Target, a DUF3168 domain-containing protein from Paenarthrobacter: MASLPSALLWLIEYLDNNLTEEVRGEVPRNRPTVFVMVTTAGGDDRTSVTAAPQLLVESWADTILNAEALARKVDGLVGAAHGVTIDGVYCKGARRFGLPYESPVPESDAARYRQLVSLTFRRTE

Starting design, a 90-residue minibinder: GIREVKRFVLEVIDALLEEDDFDEETAGRAFNAVLNRFEDAFEESGGKDPNLIRLLDLFINVIEAFRNYGPDEYKVIISKIKKKIEAIEE

A model of the two together, with the target as the first chain:
């Protein structure tokens, strides 16, 4: 059985397909004012067919209100991820570890919301 | 619940503070194991417990400190976070 693609890359592609805001796997050098960042919070996401690493999704914006609005869009998209197939990889389920919450960026006036999520997958072949 | 998750968080933190140069792969497995327990705790509380949310955010900051700094630096940062975690009501 072929190994599943990275859960991180799958979620980035899914969010990028459904958002107008930029979606990145790291903070860019030339940081957009408004963007979504996805990182692995724990574990190795190169695991088995059913591995479900925890992913940290951050919604960054210029104001708390804009960051919250982006985070609410992301929360809705994650909740709708079950049943979606990207490049032959079917999302069996998505879990959200609570609601998005404000988490200020140290030594920055950027606003940020965080949410911990996990996804499970199978190949459709 | 939060009491059990807090205990696991503190166990991982104590391990990070004790070792001279904690192995990154081993740390990643420990982080994943603790984060899975958060999932269960949020299901029990309906995702609305502010103390559980604060515990999670502080633990994520521990993970970030470990990943972004060397042991001399991350131990200082994580020690400060540990005190905040210990203060969370259960």
């Amino acid at each position: 059985m072929a190994s599943l693609p990275s859960a991180l890359l799958w979620l980035i592609e899914y969010l990028d397909n459904n958002l107008t805001e930029e979606v990145r796997g790291e903070v860019p050098r030339n940081r957009p004012t408004v963007f979504v960042m996805v990182t692995t919070a724990g574990g190795d996401d190169r695991t088995s067919v059913t591995a479900a690493p925890q992913l940290l999704v951050e919604s960054w914006a210029d104001t708390i209100l804009n960051a919250e609005a982006l985070a609410r869009k992301v929360d809705g998209l994650v909740g709708a991820a079950h049943g979606v197939t990207i490049d032959g990889v079917y999302c069996k389920g998505a879990r959200r570890f609570g609601l998005p919450y404000e988490s200020p960026v140290p030594e920055s006036d950027a606003a940020r919301y965080r949410q911990l999520v996990s996804l499970t997958f199978r190949r459709t072949e | 619940g939060i009491r059990e998750v807090k205990r696991f968080v503190l166990e991982v933190i104590d391990a990070l503070l004790e070792e001279d140069d904690f192995d990154e792969e081993t740390a990643g497995r420990a982080f994943n194991a603790v984060l899975n327990r958060f999932e269960d705790a949020f299901e029990e509380s309906g995702g609305k417990d502010p103390n559980l949310i604060r515990l999670l955010d502080l633990f994520i900051n521990v993970i970030e400190a470990f990943r972004n700094y060397g042991p001399d630096e991350y131990k200082v940062i994580i020690s400060k976070i540990k005190k905040k975690i210990e203060a969370i009501e259960e």

The site lay across several target strands and their adjoining loops. Binder helix 2 ran from the target's Ala41, Gly42 and Gln54 to its Arg95 and Phe97. Helix 3 covered the target's Leu56, Leu116 and Tyr101 and gathered polar side chains around its Arg114.

Every structure and outcome here was predicted, and none of these binders was made or assayed. Each variant was built on the best design so far, called the parent, and compared with it.

## Variant 1: N36A/R67E

N36A/R67E ranked far worse than the starting design, which remained the parent. Asn36 in binder helix 2 had hydrogen-bonded to target Gln54, and Arg67 in helix 3 to the backbone of target Thr40 and Ala41. The variant could not be placed reliably on the target. Neither new side chain normally donates hydrogen bonds, a plausible cause, but their effects were not separated.

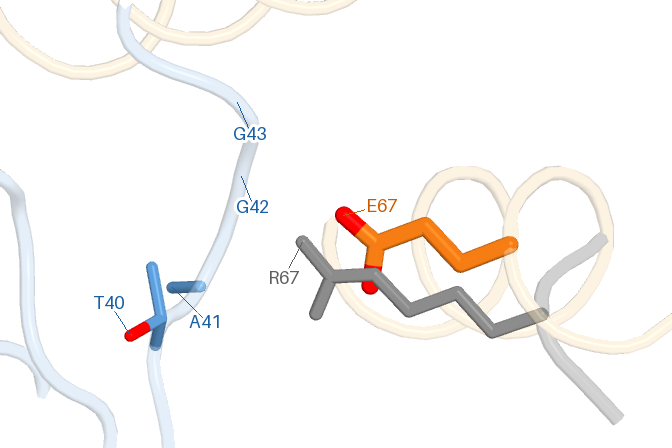
R67E, with the old side chain in gray, the new one in orange, and target Thr40, Ala41, Gly42 and Gly43 in blue. Each close-up shows one of several predicted models, with close polar atoms joined by dashes; the text goes by what most predictions agree on, which may be fewer bonds.

## Variant 2: A15V

A15V had a large positive predicted effect and became the parent. Neither alanine nor valine at this helix 1 position made sustained contact with the target. Elsewhere, the backbone of binder Asn32 gained a hydrogen bond to target Gln54. The bulkier valine may have adjusted how the helices fitted together, but the contacts did not explain so large a gain.

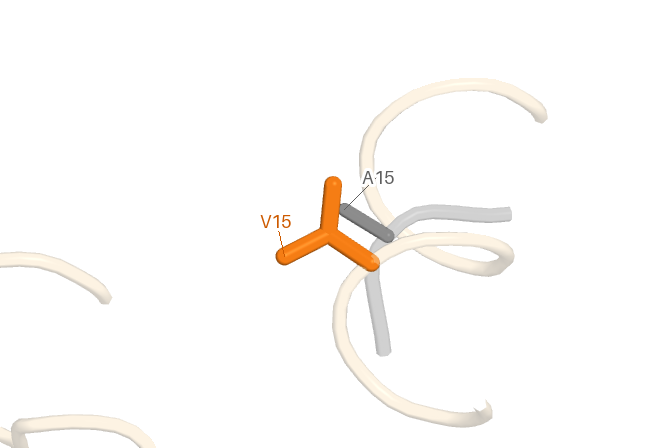
A15V, with no target residue near enough to be drawn.

## Variant 3: E25L/R67F

Predicted binding was much weaker with E25L/R67F, and the pair was dropped. In binder helix 2, Glu25 had lacked a consistent partner, and leucine only grazed target Arg46 and Thr47. Binder Phe67 rested against target Gly43 but could not make arginine's hydrogen bonds. Binder Ile63 gained contact with target Gly42, while binder Gly28 and Asn32 lost contacts along the target's Gly42–Gly43 stretch. Nonpolar contact seemed a poor substitute for bonding to exposed backbone.

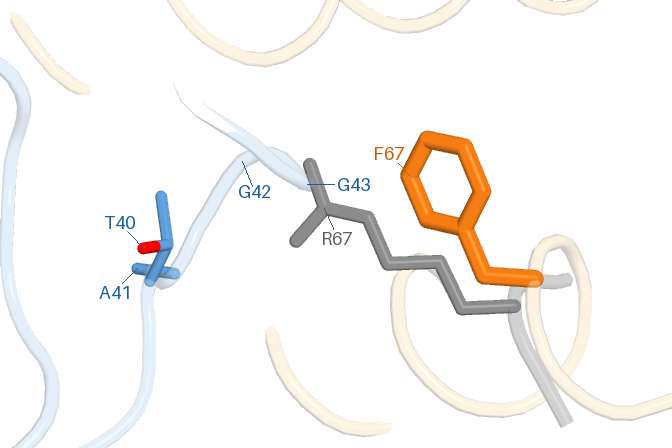
R67F beside target Thr40, Ala41, Gly42 and Gly43.

## Variant 4: N61Q

N61Q underperformed in silico and was not kept. Asn61 in binder helix 3 had hydrogen-bonded to target Arg114, whereas glutamine found no lasting partner. Its extra methylene probably carried the amide out of position. Binder Asn32 also lost its bonds to target Gln54, and new contacts, including binder Lys48 against target Leu99, did not compensate.

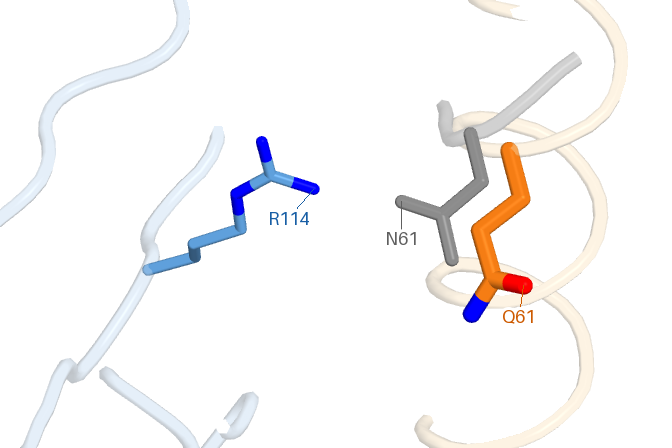
N61Q with target Arg114.

## Variant 5: L35M

L35M ranked far worse, leaving the parent in place. Leu35 in binder helix 2 had nestled among target Ala41, Gln54 and Leu116, and methionine lost the Gln54 contact. Although hydrogen bonds formed elsewhere, those from the backbone of binder Gly28 and Asn32 to target Gly43 and Gln54 disappeared. The longer, unbranched side chain may have unseated this part of the helix.

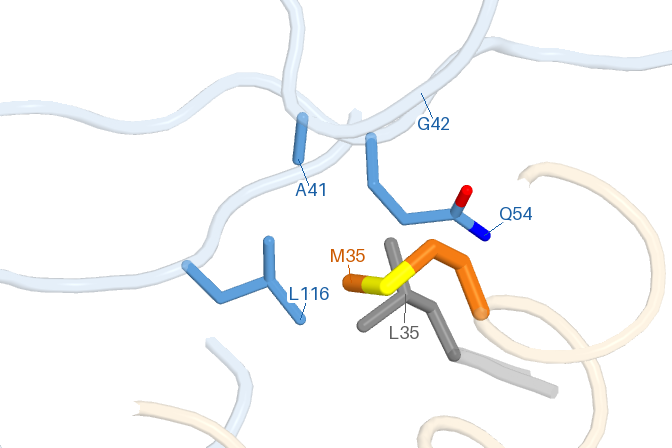
L35M among target Ala41, Gly42, Gln54 and Leu116.

## Variant 6: D57N/E64D

The predicted effect of D57N/E64D was strongly negative, and neither change was retained. In binder helix 3, Asp57 and Glu64 had both formed salt bridges with target Arg114, and Asp57 had also hydrogen-bonded to target Tyr101 and Ser103. No dependable binding arrangement emerged for the variant. Losing the charge at 57, shortening the reach at 64, or both could have been responsible.

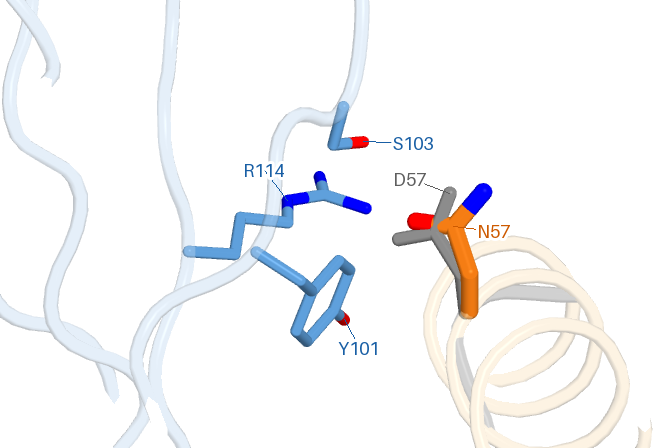
D57N, laid onto the parent's pose, with target Tyr101, Ser103 and Arg114.

## Variant 7: N32G

N32G outperformed the parent in silico and was carried forward with A15V. Asn32 in binder helix 2 had touched target Gly42 and Gly43 and hydrogen-bonded to target Ala52 and Gln54. Glycine kept only the bond from its own backbone to Gln54. Contacts alone did not explain the gain, though removing the side chain may have let the helix sit more comfortably against the target.

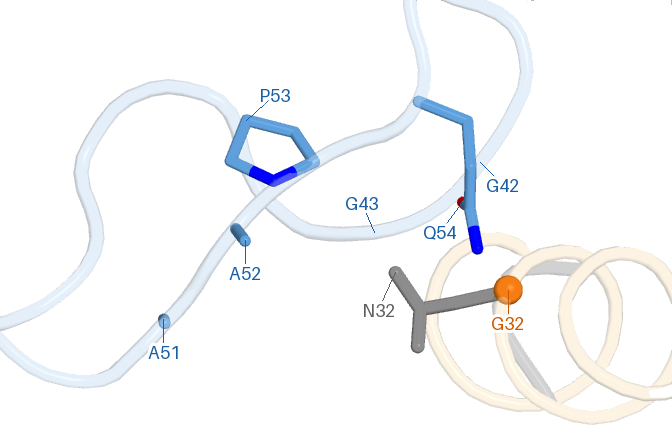
N32G near target Gly42, Gly43, Ala52 and Gln54.

## Variant 8: I60W

With I60W, predicted binding was weaker, so isoleucine stayed. Ile60 in binder helix 3 had leaned on target Leu56. Tryptophan kept that contact, spread over target Thr40, Ala41 and Leu116, and hydrogen-bonded to target Thr39. However, binder Gly28 and Gly32 lost their backbone bonds, and binder Leu35 parted from target Ala41. The large ring apparently won its contacts at the expense of helix 2.

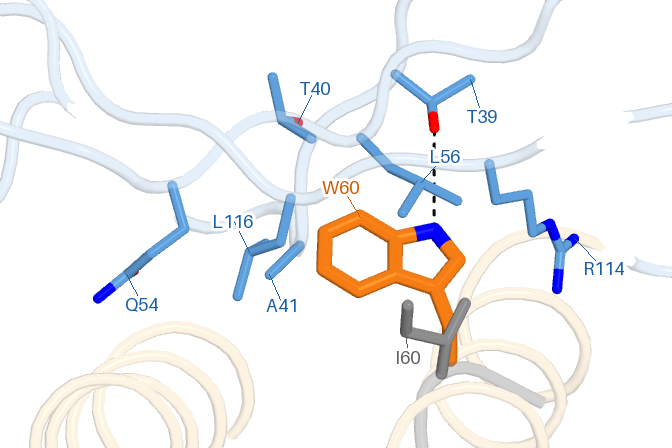
I60W with target Thr39, Thr40, Ala41, Leu56 and Leu116.

## Variant 9: E39G/E64Q

E39G/E64Q ranked better, and both changes joined the parent. Glu39 in binder helix 2 had paired with target Arg95 and lain against target Phe97. Glycine scarcely reached either, but binder Asp40 and Glu43 picked up salt bridges to Arg95. Binder Gln64 replaced glutamate's salt bridge to target Arg114 with a hydrogen bond, removing a negative charge beside target Glu58. Relief of that repulsion plausibly helped, although neither change was tried alone.

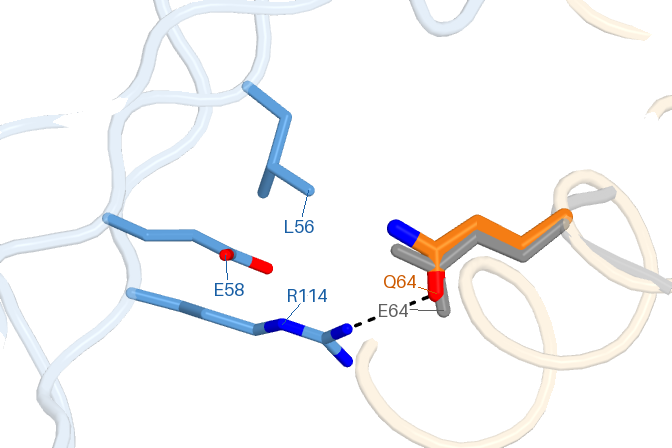
E64Q beside target Leu56, Glu58 and Arg114.

## Variant 10: N36L/R67Y

N36L/R67Y had a negative predicted effect and was set aside. Binder Leu36 exchanged asparagine's hydrogen bond to target Gln54 for nonpolar contact with target Phe97. Binder Tyr67 only brushed target Thr40 and Ala41, whose backbone arginine had bonded. Either loss of polar contact could have mattered.

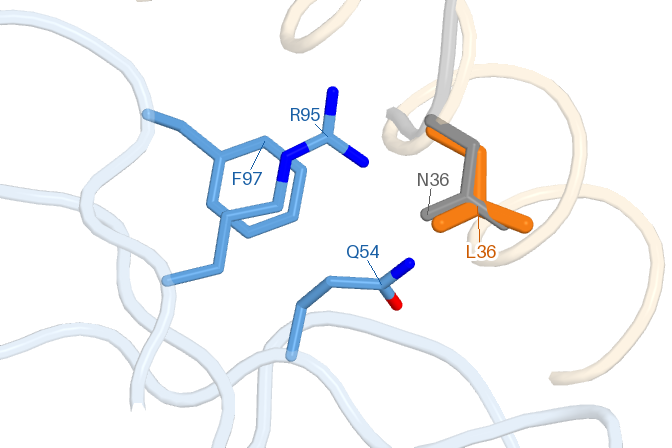
N36L with target Gln54, Arg95 and Phe97.

## Variant 11: L35N

L35N ranked about level with the parent, which kept its leucine. Binder Asn35 preserved the packing against target Gln54 and Leu116 and hydrogen-bonded to Gln54 and the backbone of target Ala41. Binder Arg67 lost its bond to Ala41 and gained one to target Thr40. Asparagine resembles leucine in length and branching, so shape appeared to matter more here than hydrophobicity.

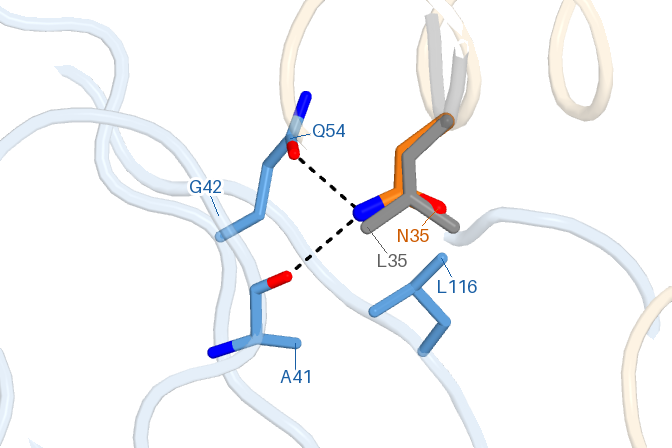
L35N among target Ala41, Gly42, Gln54 and Leu116.

## Variant 12: G28T/F42W

The helix 2 pair G28T/F42W underperformed in silico and was discarded. Binder Thr28 retained glycine's backbone bond to target Gly43 and added packing against target Gly42 and Gly43. Binder Phe42 had contacted target Phe97 and Gly98, but tryptophan met only Gly98. The lost aromatic contact or crowding by threonine might have accounted for the decline.

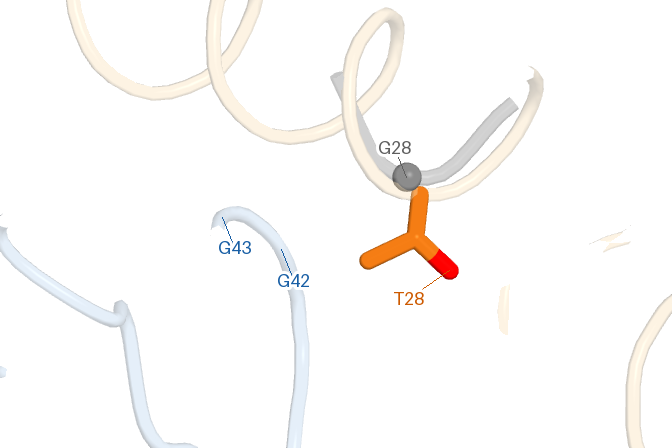
G28T against target Gly42 and Gly43.

## Variant 13: R67Y

On its own, R67Y ranked worse, and the parent stood. Binder Tyr67 made only glancing contact with target Ala41, in place of arginine's bonds to the backbone of target Thr40 and Ala41. A long, flexible donor probably suited those backbone carbonyls better than a rigid ring. This change could have sufficed to explain variant 10, leaving the effect of N36L unresolved.

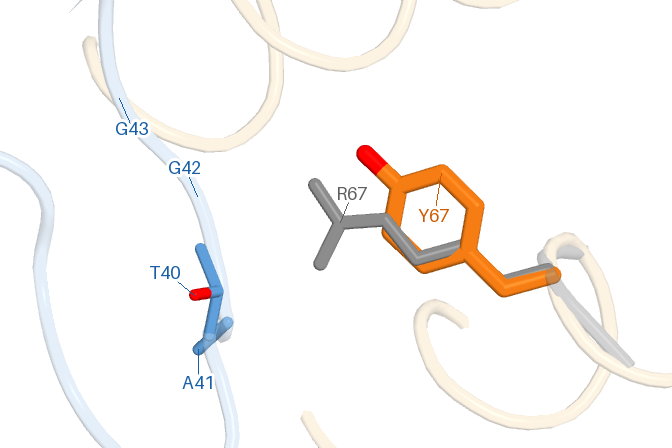
R67Y beside target Thr40, Ala41, Gly42 and Gly43.

## Variant 14: F31M/I60E

F31M/I60E made predicted binding much weaker and was not adopted. Phe31 in binder helix 2 had lightly touched target Ala41 and Gly42, while binder Ile60 had covered target Leu56. The variant's position on the target was too uncertain to assign contacts. A carboxylate facing leucine was probably costly, though the loss of Phe31 may also have contributed.

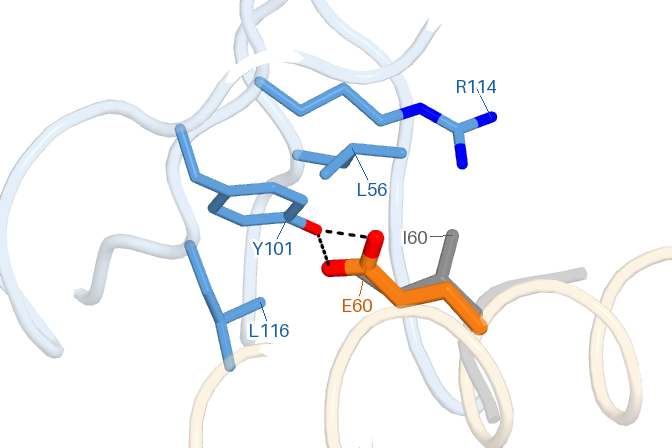
I60E with target Leu56, Tyr101, Arg114 and Leu116.

## Variant 15: N61Q

N61Q, now on a parent that had gained N32G/E39G/E64Q, ranked far worse and was again dropped. As before, the hydrogen bond from binder Asn61 to target Arg114 vanished, and binder Lys48 came against target Leu99. The penalty may have been larger because binder position 64 no longer offered Arg114 a salt bridge.

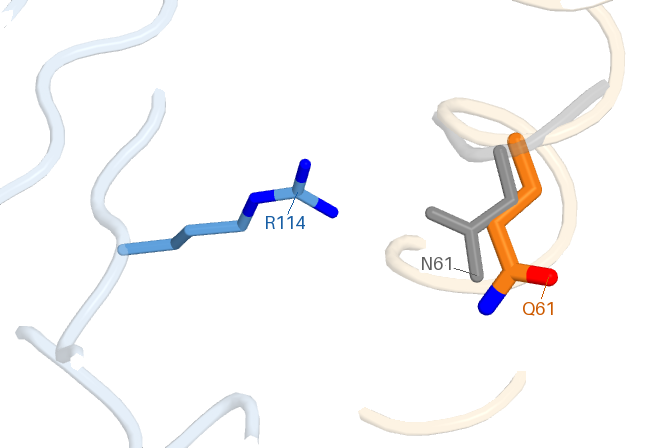
N61Q and target Arg114.

## Variant 16: E19D/I60L

E19D/I60L left predicted binding essentially unchanged, and the parent was retained. Binder position 19, in a loop, had no regular target contact with either acid. Binder Leu60 traded isoleucine's packing against target Leu56 for light contact with it and with target Ala41, Tyr101, Arg114 and Leu116. An aliphatic side chain of the same size seemed acceptable there.

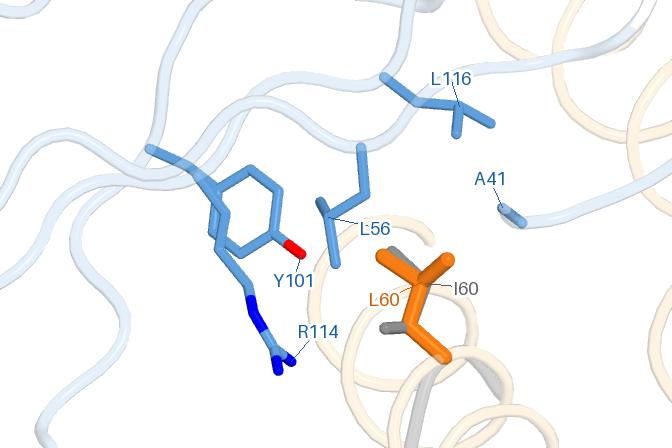
I60L among target Ala41, Leu56, Tyr101, Arg114 and Leu116.

## Variant 17: L35R

L35R underperformed by a wide margin in silico and went no further. Binder Leu35 had fitted against target Ala41, Gln54 and Leu116, but arginine yielded no trustworthy model of the complex. Since asparagine had been tolerated and methionine had not, excess length was a likely cause, perhaps compounded by burying a charge.

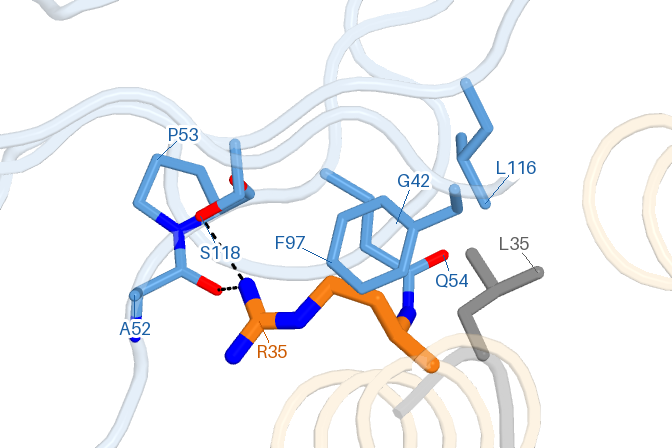
L35R near target Gly42, Gln54, Phe97 and Leu116.

## Variant 18: F31Y

For F31Y, the predicted effect was strongly negative, so phenylalanine stayed. Both rings at binder position 31 only skimmed target Ala41 and Gly42, but binder Ile63 lost its contact with Ala41. The added hydroxyl may have disturbed packing between the binder's helices, though the contacts did little to explain the size of the drop.

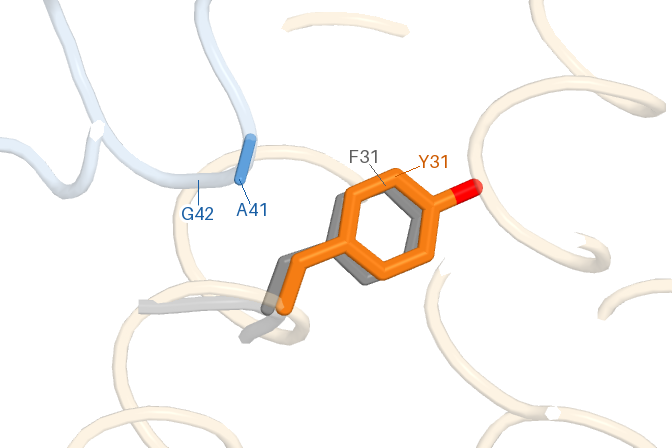
F31Y beside target Ala41 and Gly42.

## The best design and what the predictions favored

Variant 9 was best overall, carrying A15V/N32G/E39G/E64Q. It ranked far better than the start, and its interface was predicted with confidence.

Final design: GIREVKRFVLEVIDVLLEEDDFDEETAGRAFGAVLNRFGDAFEESGGKDPNLIRLLDLFINVIQAFRNYGPDEYKVIISKIKKKIEAIEE

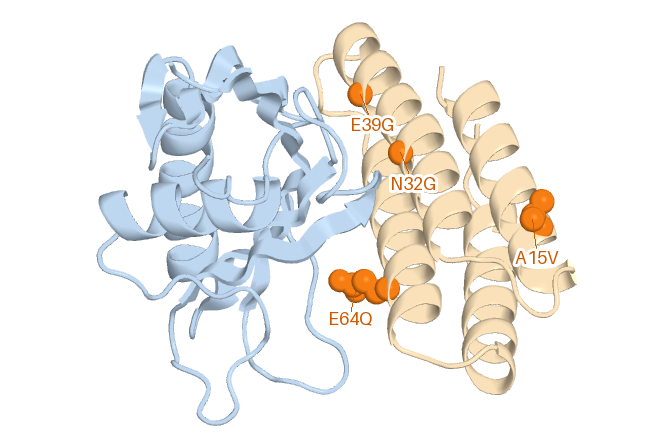
The final complex, with the target in pale blue, the binder in pale orange, and side chains that differ from the start as orange spheres.

Along binder helix 2, the predictions favored a close fit with little bulk. Gly28 and Gly32 bonded through their backbones to target Gly43 and Gln54, and binder Asn36 also bonded to Gln54. Binder position 35 suited a compact, branched side chain, either leucine or asparagine. Farther along, binder Phe42 met target Phe97, and the binder's acidic Asp40 and Glu43 paired with target Arg95.

Along helix 3, they favored binder Asp57, Asn61 and Gln64 around target Arg114, with the clearest evidence for the short amide at 61. The neutral residue at 64, near target Glu58, was supported only together with E39G. Binder position 60 suited a medium aliphatic side chain over target Leu56, flanked by binder Ile53 on target Tyr101 and binder Ile63 on target Ala41. Binder position 67 did best with arginine bonding to the target backbone. Binder Val15 and Phe31 were also preferred despite little or no target contact.

The changes to avoid, by these predictions, were long side chains at binder position 35, tryptophan or probably an acid at 60, glutamine at 61, tyrosine at 31, and aromatic rings at 67. Preserving the fit of both helices and their well-placed hydrogen bonds appeared to serve this target better than adding contacts.